Designing a nanobody against CutA

The target is CutA, a divalent-cation tolerance protein from Synechococcales.

Target sequence: MILVLTTEADEGKAGSLADLLLERGLAACVSLTPVLSRYRWQGELHRESEVQLLIKSTKAQLDALHRLVMERHSYDTPEWLTWPAQSSVAYGNWVAASCFSET

Starting nanobody: EVQLVESGGGQVETGGSLRLSCQASGSISSYNALAWFRQRPGKEREFVATISRSGRYSTYGSSVKGRFTISRDNAKSTVYLQMNSLKPEDTAVYYCYAATPRSQSWGQGTQVTVSS

The starting design sits against a helix near the target's C-terminus and the tail that follows it. The binder's Phe37 and Trp106 rest on target Asn93, Phe47 on Ala96, and Ala33, Thr50 and Tyr97 on Ala97, while its CDR2 loop meets the tail around Phe100. Numbering is sequential along each chain, without an antibody scheme. All structures and binding effects here are computed, not measured. Each variant is compared with the parent, the best design so far.

1. Y57F removes the hydroxyl from a CDR2 tyrosine lying against target Phe100 and Glu102. Predicted association seems to hold, and the parent stays. Phenylalanine touches the same two residues, so the hydroxyl appears dispensable.

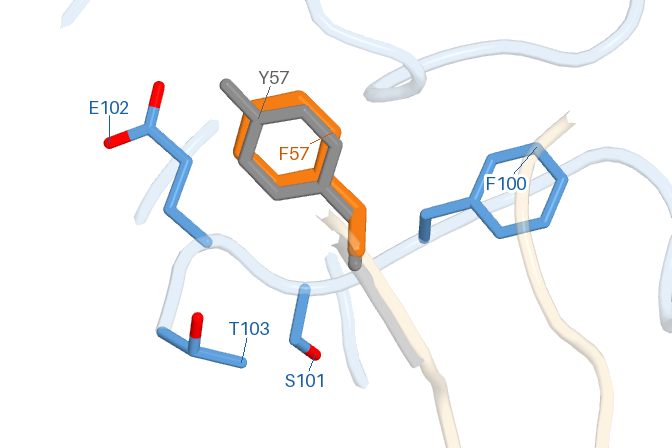
Y57F beside target residues Phe100 to Thr103, with the old side chain gray, the new one orange and the target's residues blue. In every panel, a dashed line is a polar contact in that particular model; a bond that most other predictions lack is treated as absent in the text.

2. R53P+R56T replaces two CDR2 arginines: Arg53 has no lasting contact, and Arg56 grazes target Thr103. The variant is predicted to bind more avidly and becomes the parent. Pro53 packs against target Phe100, Thr56 finds no regular partner, and the binder's Pro101 now meets target Trp94. Proline may stiffen the loop while offering a nonpolar face, but neither replacement can be credited alone.

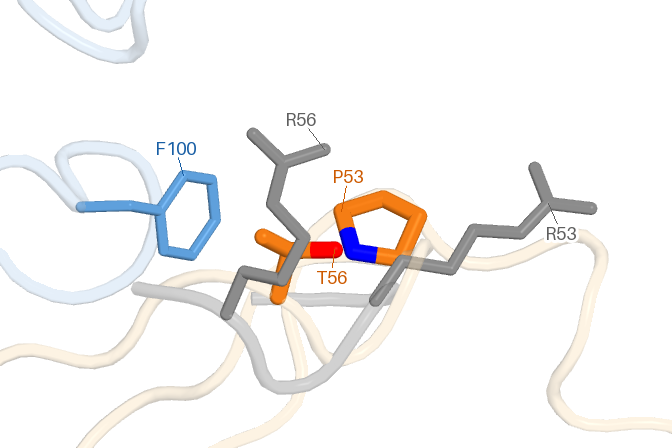
R53P+R56T with target Phe100.

3. A35K puts lysine in place of a CDR1 alanine that brushes target Ala97. Modelled binding deteriorates sharply, so the parent is kept. No reliable bound arrangement emerges, perhaps because a long, charged side chain cannot fit so close to the helix.

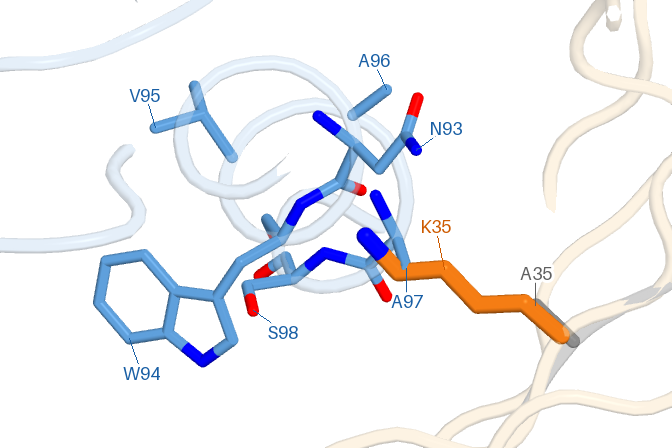
A35K laid onto the parent's pose, with target residues Asn93 to Ser98.

4. Y97S shrinks a CDR3 tyrosine that covers target Ala97 and hydrogen-bonds to the backbone of Trp94. Predicted affinity is badly compromised, and the replacement is dropped. The model cannot place this variant convincingly. Serine has a hydroxyl too, but presumably lacks the reach and the packing surface of the ring.

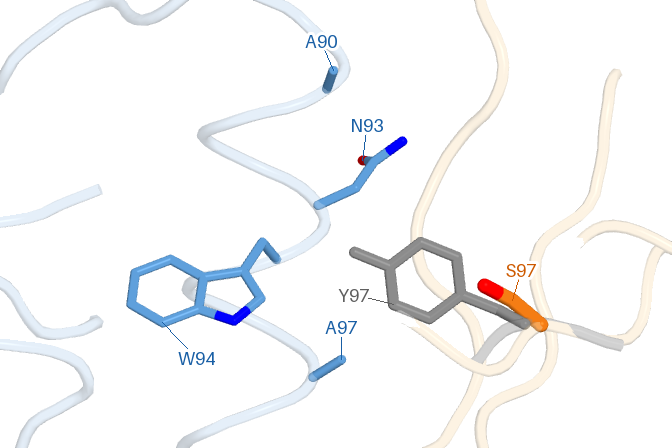
Y97S with target Ala90, Asn93, Trp94 and Ala97.

5. Y57F returns in the current parent, where Tyr57 leans on target Phe100. The computed binding call is no change, and the parent stands. Phe57 contacts both Phe100 and Glu102, again suggesting that the two rings are interchangeable here.

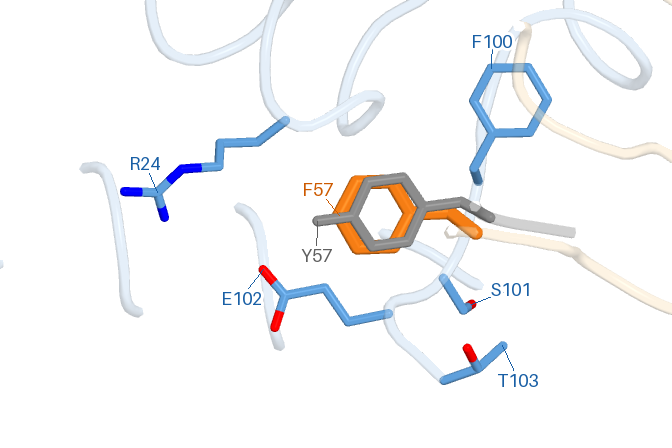
Y57F with target Arg24 and residues Phe100 to Thr103.

6. S52V replaces a small CDR2 serine nestled against target Phe100. It greatly weakens predicted binding and is discarded. The docking becomes uncertain. Although a hydrophobic residue might seem a natural partner for phenylalanine, branched valine may crowd this spot.

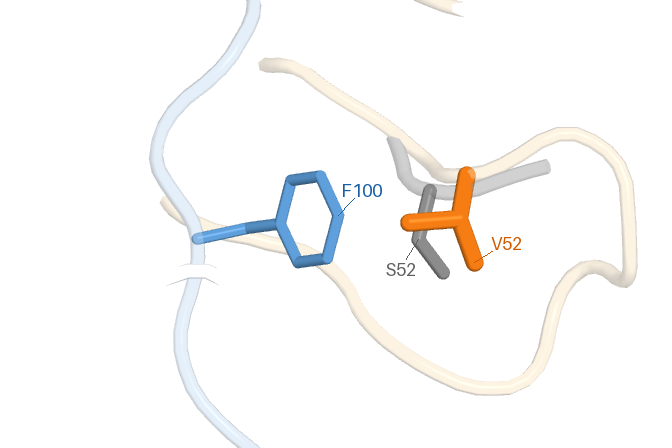
S52V with target Phe100.

7. Y57G removes the side chain that Tyr57 lays against target Phe100. Modelled association seems to improve, making this the new parent. Gly57 only skims the tail, and two contacts disappear: binder Thr50 with target Phe100, and binder Pro101 with target Trp94. However, the binder's Thr56 now hydrogen-bonds to target Glu102 and uses its backbone to bond with Thr103. Glycine's flexibility probably lets the loop settle along the tail.

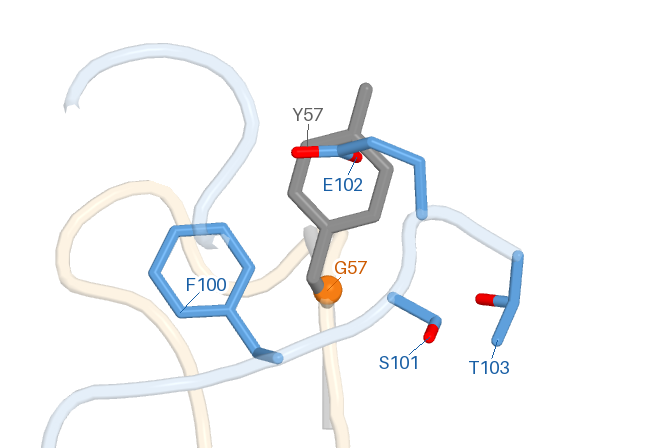
Y57G with target residues Phe100 to Thr103.

8. S52L+Y97L changes the serine touching target Phe100 and the tyrosine that packs against Asn93 and Ala97 and bonds to Trp94's backbone. The variant is predicted to bind far less avidly, and the parent remains. It has no trustworthy pose. Leucine could be too bulky at 52 and cannot supply the hydrogen bond at 97, so either may be responsible.

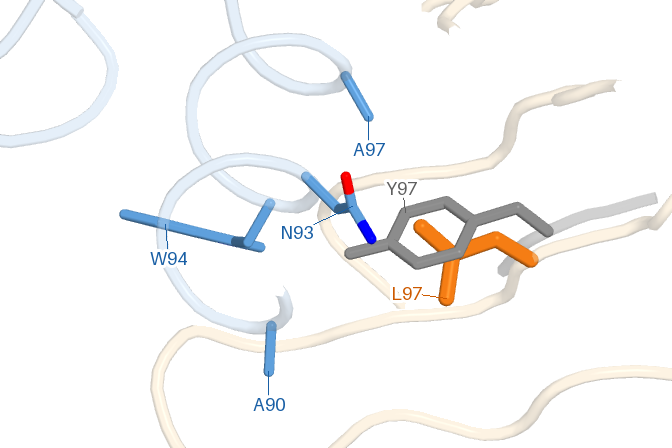
Y97L with target Ala90, Asn93, Trp94 and Ala97.

9. T59W replaces a CDR2 threonine that hydrogen-bonds to target Gln61 and the backbone of Cys99. Binding probably improves, according to the prediction, and this variant takes over as parent. Trp59 gives up those bonds but spreads across target Ala60, Gln61, Phe100 and Ser101. Its broad ring bridges the tail and a neighboring helix, which seems to be worth more than the polar contacts.

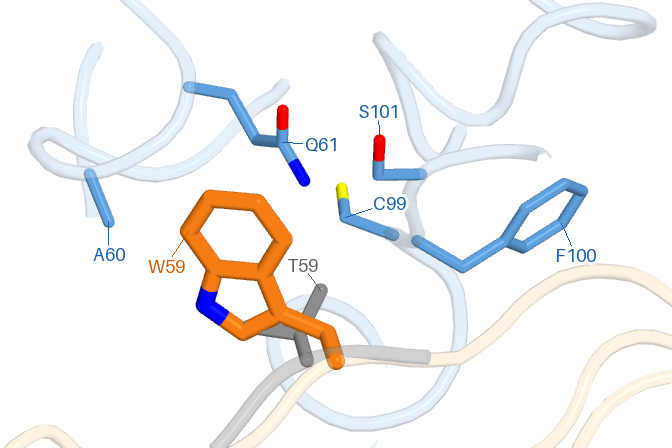
T59W with target Ala60, Gln61, Cys99, Phe100 and Ser101.

10. G57S adds a small side chain where the binder's glycine skims target Phe100, Ser101 and Glu102. Computed affinity falls steeply, so glycine stays. Ser57 just brushes Phe100, and its neighbors lose their backbone hydrogen bonds: Thr56 with target Thr103, and Ser58 with target Ser101. The pairing likely needs a backbone shape that glycine adopts most easily.

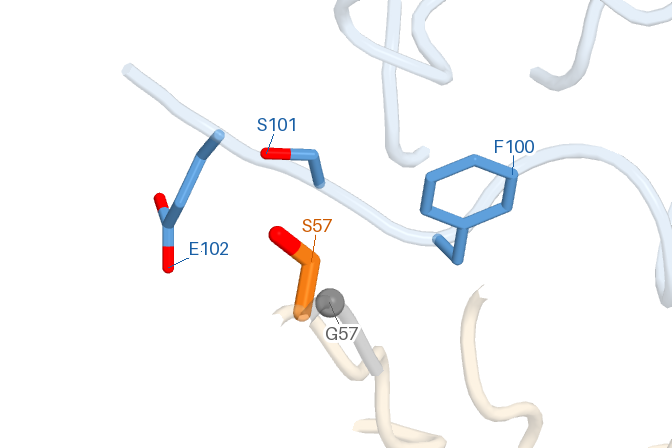
G57S with target Phe100, Ser101 and Glu102.

11. Y97E+T100I alters two CDR3 residues: the tyrosine that covers target Ala97 and bonds to Trp94's backbone, and a threonine lightly touching Trp94. The predicted call is a large loss, and neither is kept. No dependable complex forms in the model. A carboxylate in place of the ring is a plausible cause, though isoleucine's share is unknown.

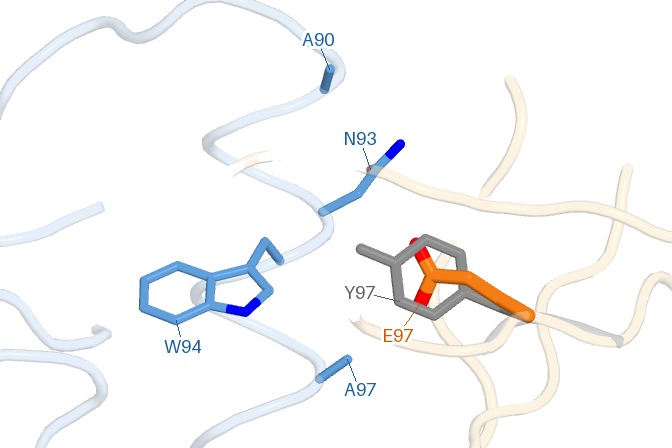
Y97E laid onto the parent's pose, with target Ala90, Asn93, Trp94 and Ala97.

12. G57T+P101N replaces the glycine skimming the target's tail and the CDR3 proline resting on target Trp94. The pair strongly weakens modelled binding, leaving the parent in place. Asn101 still touches Trp94, while Thr57 packs along the tail and hydrogen-bonds to Glu102. The binder's Ala35, Thr50 and Tyr97 also gain contacts. Yet the backbone bonds of Thr56 and Ser58 vanish, as with G57S, suggesting that extra packing cannot make up for them. Asn101 may contribute too.

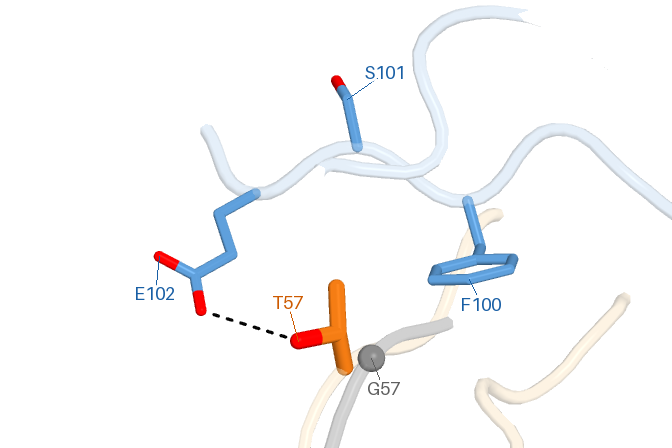
G57T with target Phe100, Ser101 and Glu102.

13. A33L enlarges a CDR1 alanine that sits against target Ala97. Predicted association seems to deteriorate severely, and alanine is retained. The variant finds no credible placement. Two alanines allow a very close approach, and leucine probably holds the surfaces apart.

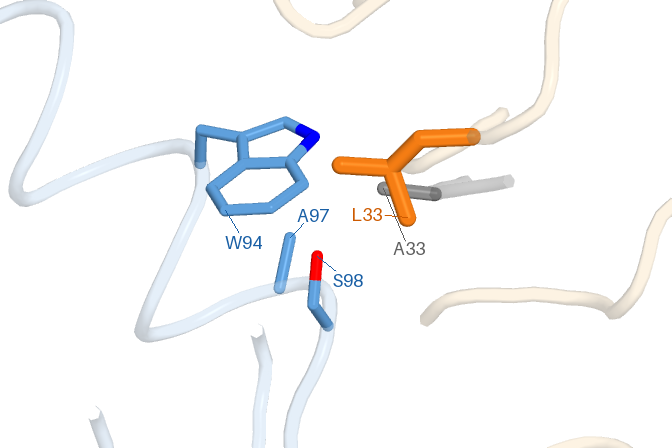
A33L with target Trp94, Ala97 and Ser98.

14. S58F replaces a CDR2 serine whose backbone pairs with that of target Ser101. The variant is expected to bind about as well as the parent, which stays. Phe58 keeps the hydrogen bond and adds a contact with target Thr103, to no evident benefit. This position seems to work mainly through its backbone.

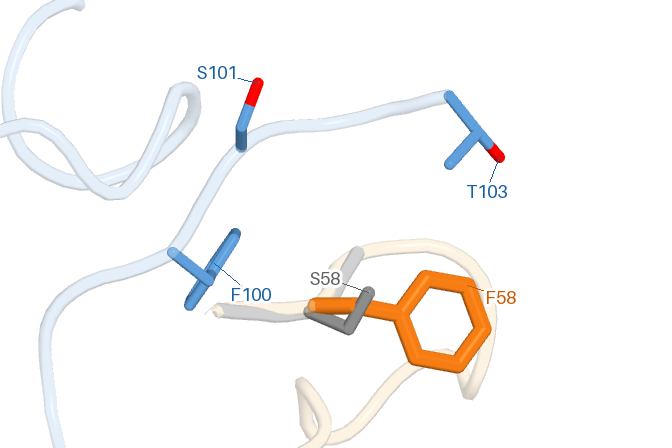
S58F with target Phe100, Ser101 and Thr103.

15. N32P+S52D changes a CDR1 asparagine that packs on target Trp94 and hydrogen-bonds to it and Ser98, along with the serine against Phe100. Computed binding deteriorates greatly, and the variant is set aside. Pro32 loses hold of the target, while Asp52 still touches Phe100 but brings a negative charge near target Glu102. Lost hydrogen bonds and repulsion could both matter.

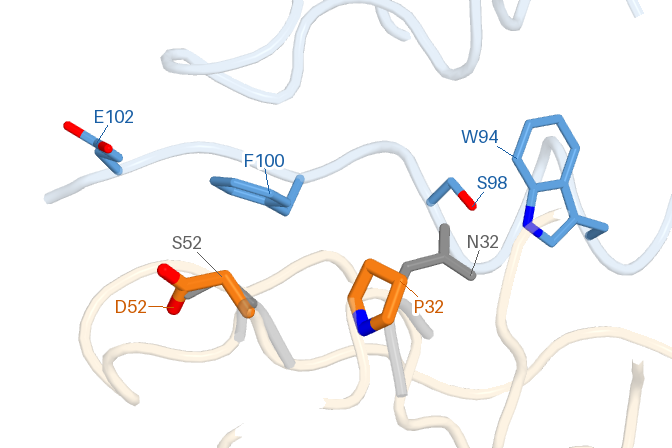
N32P+S52D with target Trp94, Ser98, Phe100 and Glu102.

16. T50F+G57H replaces a CDR2 threonine that packs against target Ala97 and bonds to its backbone, plus the glycine beside the tail. Predicted affinity is heavily compromised, so the parent is unchanged. The model settles on no clear pose. Phenylalanine may crowd the helix and histidine may disrupt the tail pairing, but their effects cannot be separated.

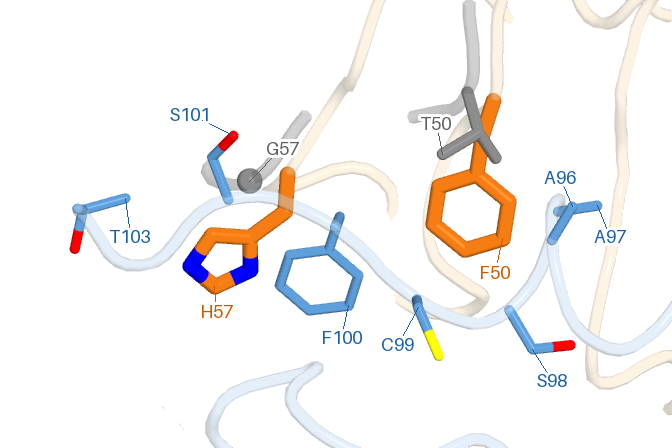
T50F+G57H with target residues Ala96 to Ser101 and Thr103.

The best design overall carries R53P+R56T+Y57G+T59W, all in CDR2. Its predicted binding is far better than that of the start, with moderate confidence in the modelled interface.

Final nanobody: EVQLVESGGGQVETGGSLRLSCQASGSISSYNALAWFRQRPGKEREFVATISPSGTGSWYGSSVKGRFTISRDNAKSTVYLQMNSLKPEDTAVYYCYAATPRSQSWGQGTQVTVSS

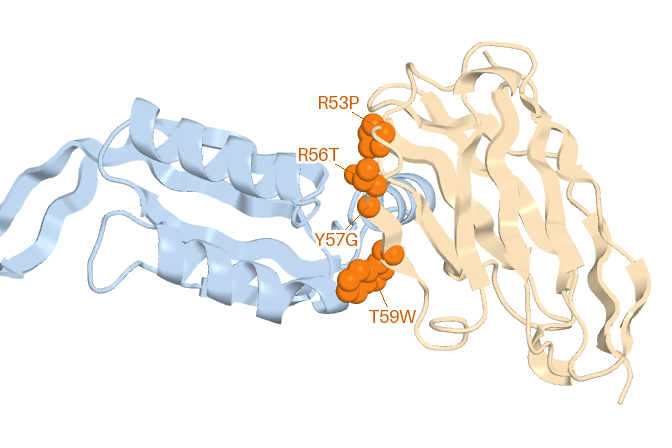
The final complex, with the target pale blue, the binder pale orange and side chains that differ from the start as orange spheres.

The predictions favor a close fit around the target's helix. On the binder, that means small residues at 33 and 35 beside target Ala97, with Thr50, Tyr97 and Asn32 supplying both packing and hydrogen bonds. Binder Phe37, Phe47, Trp106, Pro101 and Gln104 complete this face, though their individual importance is untested.

Along the target's tail, the predictions favor a small serine at binder position 52 and glycine at 57, flanked by Thr56 and Ser58, whose backbones pair with target Thr103 and Ser101. Position 58 tolerates a ring, and 59 benefits from a broad tryptophan reaching target Ala60 and Gln61. They argue against bulk at binder positions 33, 35 and 52, losing the tyrosine at 97, adding a side chain at 57 once the backbones are paired and, more tentatively, placing negative charge near target Glu102.